# Reading a Designed Interface on TsaE, One Change at a Time

The binder in this story covers a mixed patch of its target. Strand residues form a largely nonpolar floor, a helix offers an exposed tyrosine, and nearby loops add a tryptophan, a leucine and an acidic glutamate. A good partner has to satisfy the greasy parts without ignoring the charged ones.

The target is TsaE from Akkermansiaceae, a member of a bacterial ATPase family that helps make a tRNA modification. The binder is a 90-residue minibinder. Every structure and every binding outcome below was computed; none was measured at the bench.

Target sequence: MSEWYKIFKNGPVLTHSPEEMRELGRRIGKILMPGEVLGVVGELGAGKTHLTQGVMEGLGSSDAAASPTFSLVHEHTDGRLRACHFDFYRLRDESELFGIGWDEYLDGDAVLIVEWANLFPDALPEETSWLLLEHAGECLRRVSLAPAHGADQ

Starting binder sequence: SSARWRIMGFMTGREIRERAEELGLIRIFEAESPEELERELRRAAARLSPLELFELSRIINYYGIKLPPDQEAVAVRLEEEYSARAEAAF

The predicted pose of the binder on its target:
């Protein structure tokens, strides 16, 4: 099991600001393993992009997590692992995903971070780690990992 | 376990488009002002069951991201309101 799952050993993590969301991302990024796939799902304004930016920072990438320049993917090759940021909201349909060589990304050893992953869940492998971002009050956000390694699950 | 259940409650793109059409909600997101958007969303919400209200919150989540900023602000506020009201019913 990936070591970063231990961040969630006591259940969901609360963040109190966008900066704390980025810091959570940095904690994850520092210990990600090759080939991991992260599905990032959340409410409008819940912090998906802040979390992703943190992950890229934790991997050591100097490029900001920004909209992909060509297609539906932004590749970060300057950190400790090759990382590919997808935003499934930008897909017009699932055929566009396969047109950019999605299966080749899945076969590689890059880390894949997929915002709006719920829109095409069948495209993601069974071993995908799912992160759910929710509002939990005024400035509070709740980040949950599924499958969680808690006693109930 | 609760995280997995909540993730399963986020609709796929196909489900969003199909449910929005079935509930007569597509044209609401063509509103020309934040006041029109809010009025039409509240009118729709008043006629929806708690389950349909939850679905409306997910539909707002999807379509709201492409709205102009002043309309997007309405969408964020109402999505949170309707999600909370739907959860309180169950």
């Amino acid at each position: 099991m990936s070591e970063w799952y231990k961040i969630f050993k006591n259940g969901p993590v609360l963040t109190h600001s966008p900066e704390e969301m980025r810091e959570l991302g940095r904690r994850i990024g520092k210990i990600l393993m090759p080939g991991e796939v992260l599905g990032v799902v959340g409410e409008l304004g819940a912090g998906k992009t802040h979390l992703t930016q943190g992950v890229m920072e934790g991997l050591g990438s100097s490029d900001a997590a920004a909209s992909p320049t060509f297609s539906l993917v932004h590749e970060h090759t300057d950190g400790r692992l090759r990382a590919c940021h997808f935003d499934f909201y930008r897909l017009r349909d699932e055929s566009e995903l396969f047109g950019i060589g999605w299966d080749e990304y899945l076969d590689g050893d890059a880390v894949l971070i997929v915002e709006w992953a719920n829109l095409f869940p069948d495209a993601l492998p069974e071993e995908t780690s799912w992160l759910l971002l929710e509002h939990a009050g005024e400035c509070l956000r709740r980040v949950s990992l599924a499958p969680a390694h808690g006693a109930d699950q | 376990s609760s995280a997995r259940w909540r993730i399963m409650g986020f609709m796929t793109g196909r489900e969003i488009r199909e449910r929005a059409e079935e509930l007569g909600l597509i044209r609401i997101f063509e509103a020309e002002s934040p006041e029109e958007l809010e009025r039409e969303l509240r009118r729709a919400a008043a006629r929806l069951s708690p389950l349909e209200l939850f679905e409306l919150s997910r539909i707002i989540n999807y379509y709201g991201i492409k709205l102009p900023p002043d309309q997007e602000a309405v969408a964020v506020r109402l999505e949170e309101e309707y999600s909370a009201r739907a959860e309180a019913a169950f």

In the starting model, binder F10 sat against target V41, G42, N118 and L132. Binder Y62 and I65 covered the area around target Y89, L119, L44 and W116, while V76 rested on L44. The binder's backbone also hydrogen-bonded to N118, L119 and Y89. Each trial changed the current lead, and a change was carried forward only if it was predicted to do better.

## Trial 1: M11Y

M11 lies in a binder loop, where its backbone hydrogen-bonded to target N118. The change put a large aromatic side chain there. The M11Y variant was scored against the current lead, and its predicted binding was judged much worse. The model did not settle on a reliable placement, so no new contacts can be read. The backbone bond does not depend directly on the side chain, so tyrosine's different size and shape may be the problem.

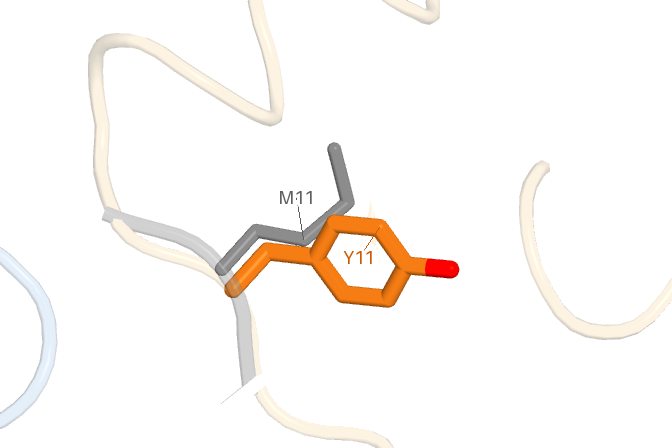
Close-up of M11Y, with the old side chain in gray and the new one in orange; target residues would be blue, but none is close enough to be drawn. Throughout, dashed lines are the polar contacts of just the one model drawn; some don't hold up in repeat predictions, and the text doesn't count them.

## Trial 2: G64L

G64, on helix 5 of the binder, only grazed target L44. Leucine adds a bulky nonpolar side chain where there was none. Following G64L, the binder was predicted to bind the target far more weakly. Its docked position became uncertain. The likely reason is bulk at a spot that had room only for glycine.

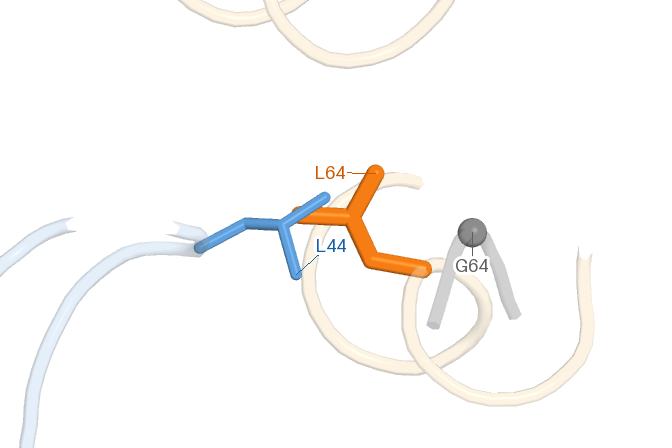
Close-up of G64L, laid onto the earlier design's pose, with target L44.

## Trial 3: S1F

S1 starts the chain in a loop and had no lasting contact with the target. The change swapped a small polar residue for a large aromatic one. As modeled, S1F appeared to impair binding severely. No dependable arrangement of the two proteins emerged, and the earlier contacts do not explain why.

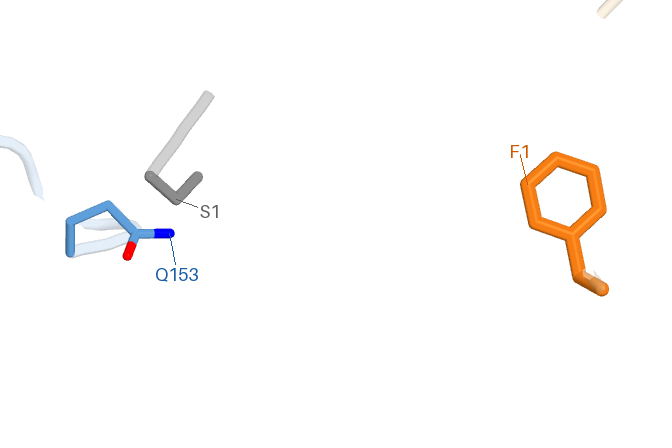
Close-up of S1F, laid onto the earlier design's pose, with target Q153.

## Trial 4: R6N and I65F

R6, on helix 1, made no steady contact with the target. I65, on helix 5, was nestled against target L44, Y89 and W116. This trial turned the first into asparagine and the second into phenylalanine. When introduced together, the two changes were predicted to impair binding badly. The interface could not be placed with confidence. Phenylalanine may have been too large for the space isoleucine filled, but the trial cannot separate the two changes.

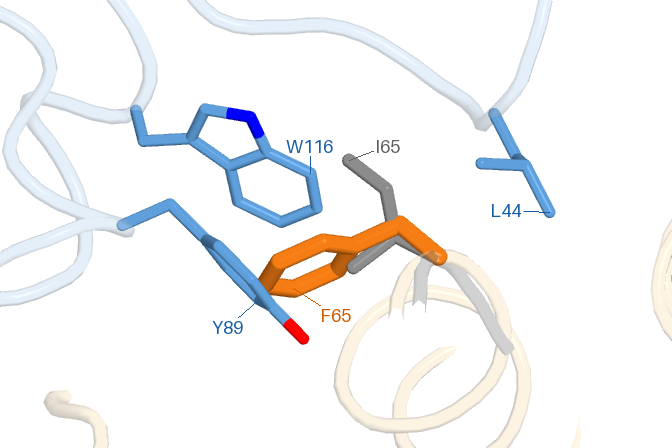
Close-up of I65F, laid onto the earlier design's pose, with target L44, Y89 and W116.

## Trial 5: E72K and E79Y

Both residues are on helix 6. E72 just brushed target L44, while E79 sat near target E43, two negative charges side by side. The changes reversed the charge at 72 and put a neutral aromatic at 79. Predicted binding verdict for the pair: much worsened. The model lost its firm hold on where the binder sits. Relieving the like charges was evidently not enough, and neither change can be blamed alone.

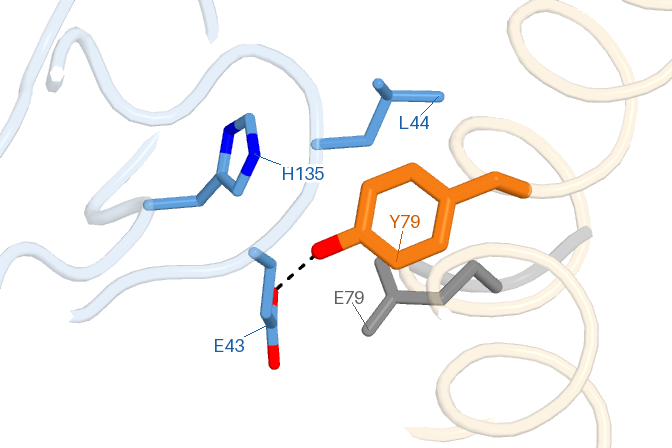
Close-up of E79Y, with target E43, L44 and H135.

## Trial 6: K66F

K66, in a loop after helix 5, lay against target Y89. Phenylalanine could in principle stack with that tyrosine, but it gives up the positive charge. Scoring of K66F placed its predicted binding far below the current lead. No trustworthy contacts came out of the model. Losing a charged, water-friendly side chain may have cost more than an added ring could return.

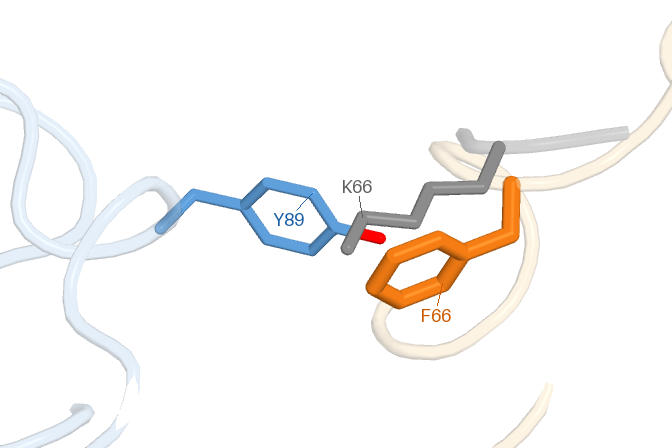
Close-up of K66F, laid onto the earlier design's pose, with target Y89.

## Trial 7: S1V

This trial returned to S1, which still had no lasting target contact, and tried valine, a smaller nonpolar residue than phenylalanine. The S1V variant was compared with the current lead, and its predicted binding was judged much worse. Again the complex had no reliable geometry. Both nonpolar replacements lost the serine's polarity, but the contacts do not show why that should matter so much.

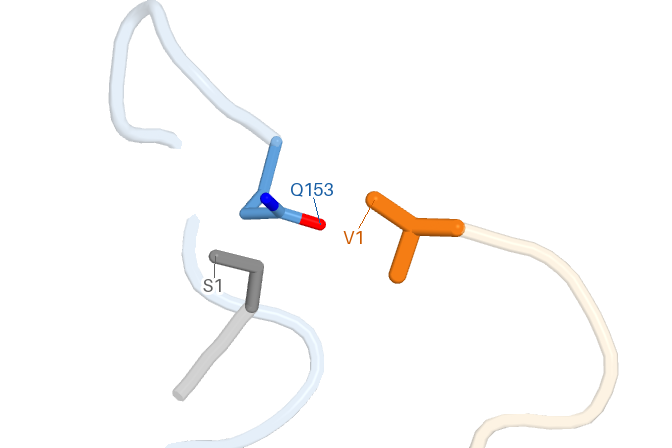
Close-up of S1V, laid onto the earlier design's pose, with target Q153.

## Trial 8: E80P

E80, on helix 6, leaned on target H135. Proline removes the acid and also lacks the backbone hydrogen that helices normally use. With E80P, the binder was predicted to bind far more weakly. The modeled complex was too uncertain to interpret. Disruption of the helix is a plausible cause, alongside loss of the acidic side chain.

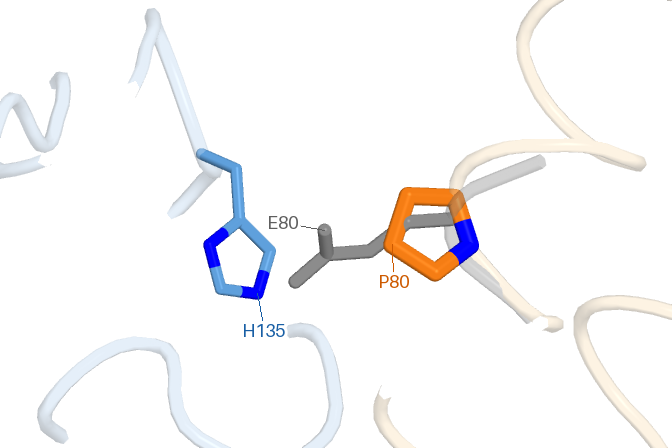
Close-up of E80P, laid onto the earlier design's pose, with target H135.

## Trial 9: E79D

E79 still faced target E43, like charge to like. Aspartate keeps the negative charge on a shorter side chain. As modeled, E79D appeared to impair binding strongly. The prediction offered no clear pose. Since the charge is unchanged, the shorter reach is the likelier culprit.

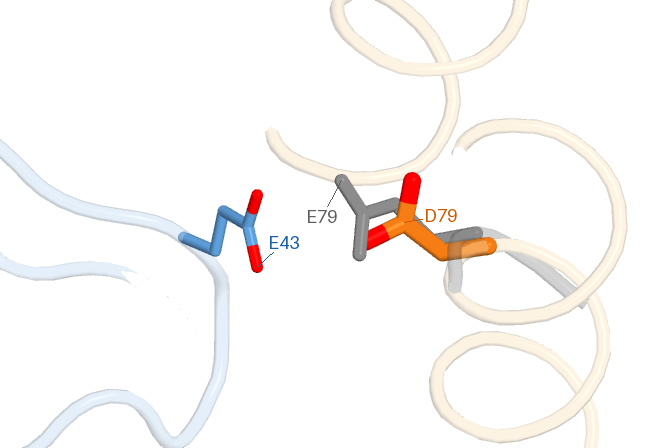
Close-up of E79D, laid onto the earlier design's pose, with target E43.

## Trial 10: M11I and E80Y

M11 contributed its backbone hydrogen bond to target N118, and E80 its contact with target H135. Isoleucine replaced the first and tyrosine the second. Introduced together, they were predicted to impair binding greatly. The binder's placement could not be trusted. Isoleucine's branched shape or the loss of E80's negative charge could be responsible, and the trial does not say which.

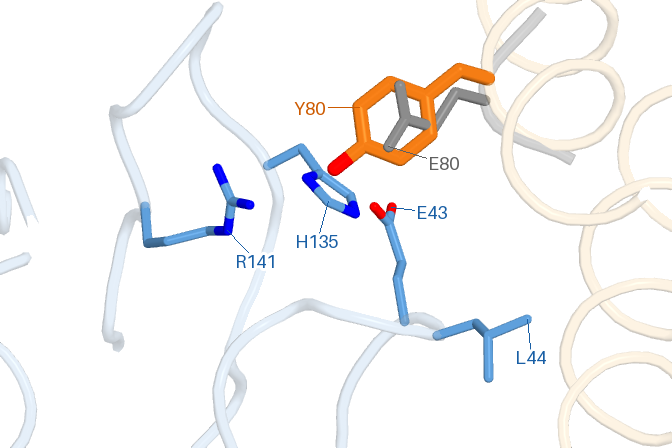
Close-up of E80Y, laid onto the earlier design's pose, with target E43, L44, H135 and R141.

## Trial 11: I65E

I65 was touching target L44, Y89 and W116. Glutamate replaces that nonpolar side chain with a charged one. Predicted binding verdict for I65E: improved, so it was carried forward. E65 kept Y89 and W116 but gave up L44, while binder R6 came near target R142, an unhelpful pairing of like charges. The contact list does not account for the gain; perhaps a charged side chain suits a position partly open to water.

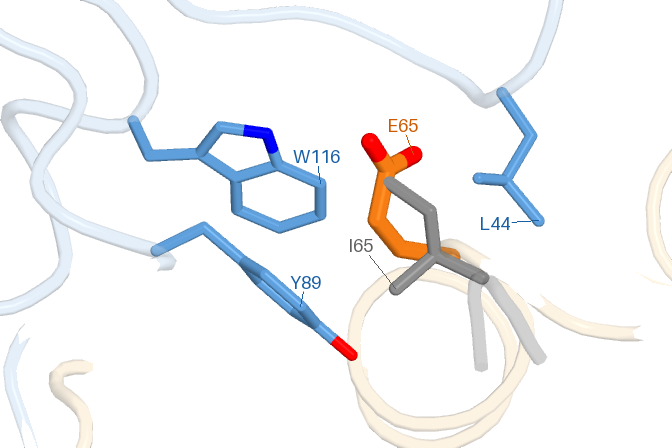
Close-up of I65E, with target L44, Y89 and W116.

## Trial 12: F10W

F10, in a loop, packed against target V41, G42, N118 and L132. Tryptophan is also aromatic, but larger. Scoring placed F10W above the current lead in predicted binding, and it became the new lead. W10 held V41, G42 and N118, added E43 and let go of L132, which binder M8 now covered. Binder W5 picked up N118 and P121, while R6 lost a salt bridge with target E134 and its awkward closeness to R142. The wider aromatic surface probably helped.

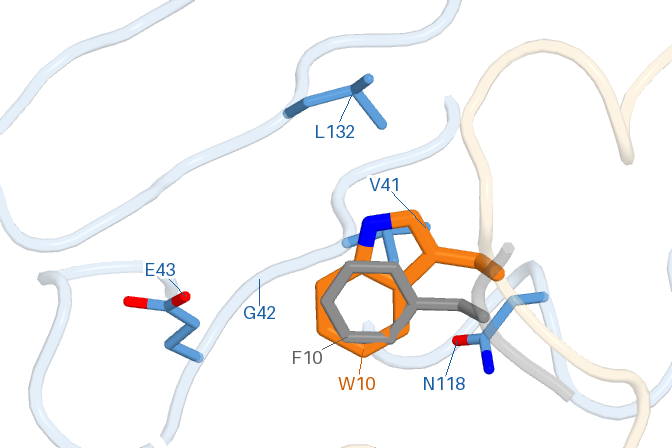
Close-up of F10W, with target V41, G42, E43, N118 and L132.

## Trial 13: E79Q

In the current lead, E79 packed against target E43 despite the like charges, and its side chain hydrogen-bonded to the backbone of L44. Glutamine is similar in size but neutral. The E79Q variant was judged about equivalent in predicted binding, so the lead stayed as it was. Q79 kept the hydrogen bond and touched both E43 and L44. Binder R58 gained salt bridges with E43 and E134, but W5 lost N118. Similar length and hydrogen-bonding ability may explain the near tie.

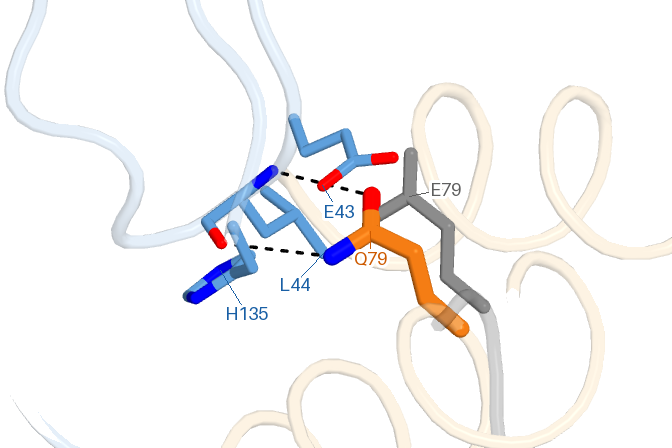
Close-up of E79Q, with target E43, L44 and H135.

## Trial 14: Y62I

Y62, on helix 5, packed on target Y89 and L119, and its backbone hydrogen-bonded to Y89. Isoleucine is nonpolar but has no ring. Following Y62I, the binder was predicted to bind far more weakly. The model no longer gave a convincing interface. Loss of the aromatic surface beside Y89 is the likely reason.

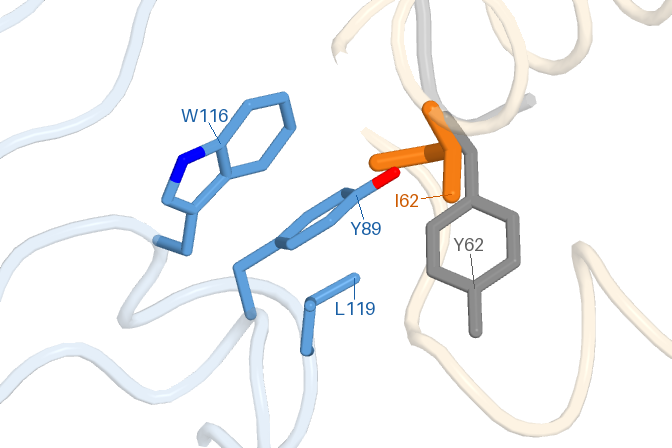
Close-up of Y62I, with target Y89, W116 and L119.

## Trial 15: W5N and E79K

W5, on helix 1, covered target N118 and P121. E79 kept its contact with E43 and its hydrogen bond to the L44 backbone. Asparagine replaced the tryptophan, and lysine the glutamate. Modeled together, the changes appeared to impair binding severely. K79 did form a salt bridge with E43, as did binder R58, but N5 made no steady contact. Losing the large aromatic at position 5 may outweigh the new charge pairing, though the two effects were not separated.

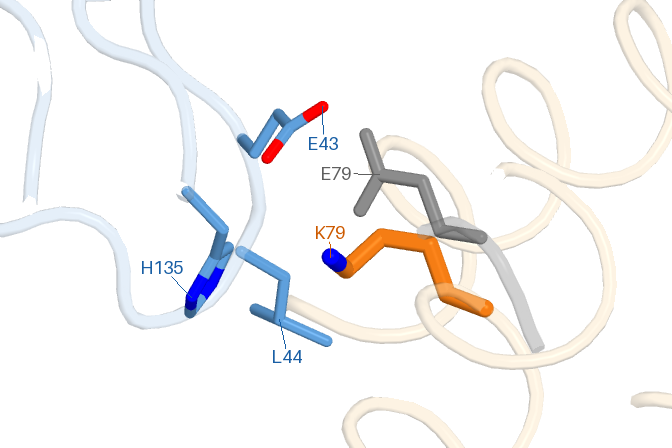
Close-up of E79K, with target E43, L44 and H135.

## Trial 16: V76I

V76, on helix 6, rested on target L44. Isoleucine is slightly larger, equally nonpolar and also branched. When introduced, V76I was predicted to have little or no effect on binding, so valine stayed. I76 touched the same leucine, as expected from such similar chemistry.

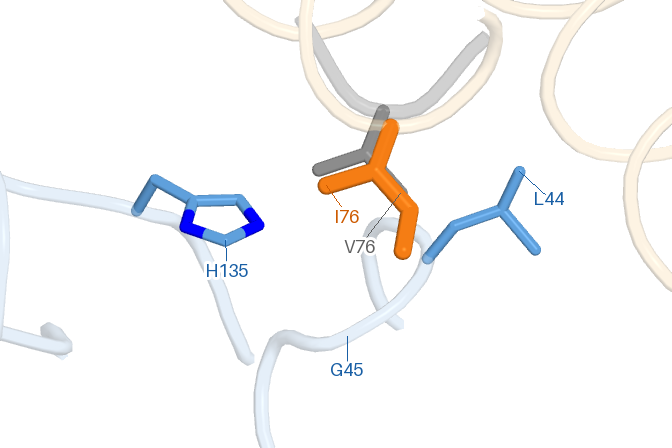
Close-up of V76I, with target L44, G45 and H135.

## Trial 17: V76M

The same valine, still against target L44, was next changed to methionine, which is nonpolar but longer and unbranched. Predicted binding verdict for V76M: much worsened. The complex could not be modeled dependably. As isoleucine was tolerated, shape rather than polarity is the likelier issue.

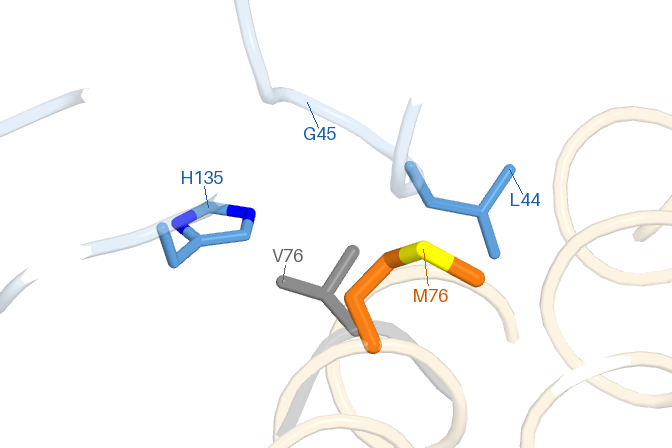
Close-up of V76M, laid onto the earlier design's pose, with target L44, G45 and H135.

## Trial 18: R4L and E72K

R4, on helix 1, formed a salt bridge with target E126, while E72 had no steady contact. Leucine gave up the charge at 4, and lysine reversed it at 72. Scoring placed the pair above the current lead in predicted binding, and both changes were carried forward. L4 now packed on target P147, and K72 only skimmed L44. The new nonpolar contact may have helped, but the credit cannot be divided.

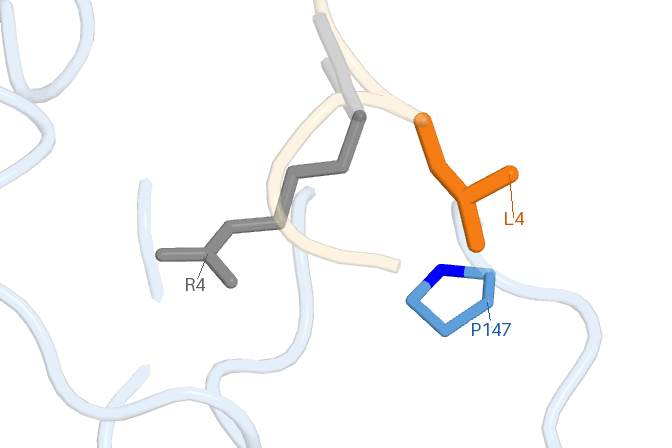
Close-up of R4L, with the old binder laid onto the new pose and target P147 shown.

## The best design

The overall best is the design from this last trial, carrying R4L, F10W, I65E and E72K. It was predicted to bind far better than the start, with a confidently modeled interface.

Final binder sequence: SSALWRIMGWMTGREIRERAEELGLIRIFEAESPEELERELRRAAARLSPLELFELSRIINYYGEKLPPDQKAVAVRLEEEYSARAEAAF

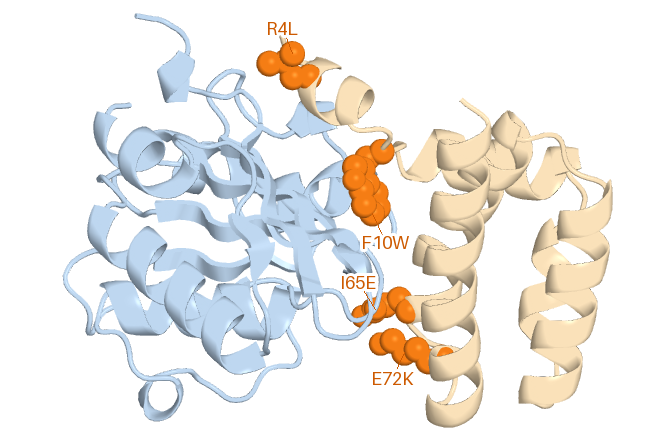
The whole final complex, with the target in pale blue, the binder in pale orange, and the side chains that differ from the start as orange spheres.

## What this target wants from a binder

The predictions favor a broad aromatic at binder position 10, where tryptophan covers target V41, G42 and E43. They also favor tyrosine at 62, beside Y89 and L119. Tryptophan at 5 covers N118, P121 and W130 in the final model, but its loss was tested only alongside E79K.

Position 76 calls for a compact, branched nonpolar residue against L44: valine and isoleucine were about equal, methionine much worse. At 65, glutamate beat isoleucine beside Y89 and W116; phenylalanine failed there only in company with R6N. At 79, glutamate or glutamine looks suitable, while the shorter aspartate does not. Tyrosine and lysine at 79 were seen only in losing pairs.

Some positions are best left alone. The predictions favor glycine at 64, lysine at 66 and serine at 1, and they disfavor proline at 80. Methionine at 11 is the safest choice, since tyrosine failed alone and isoleucine failed with E80Y. Leucine at 4 and lysine at 72 succeeded together, so their separate worth is open, especially as E72K had also been part of a losing pair.

The broader lesson is to match shape and size as well as polarity, and not to expect a new charge pairing to rescue a design that has lost its aromatic packing.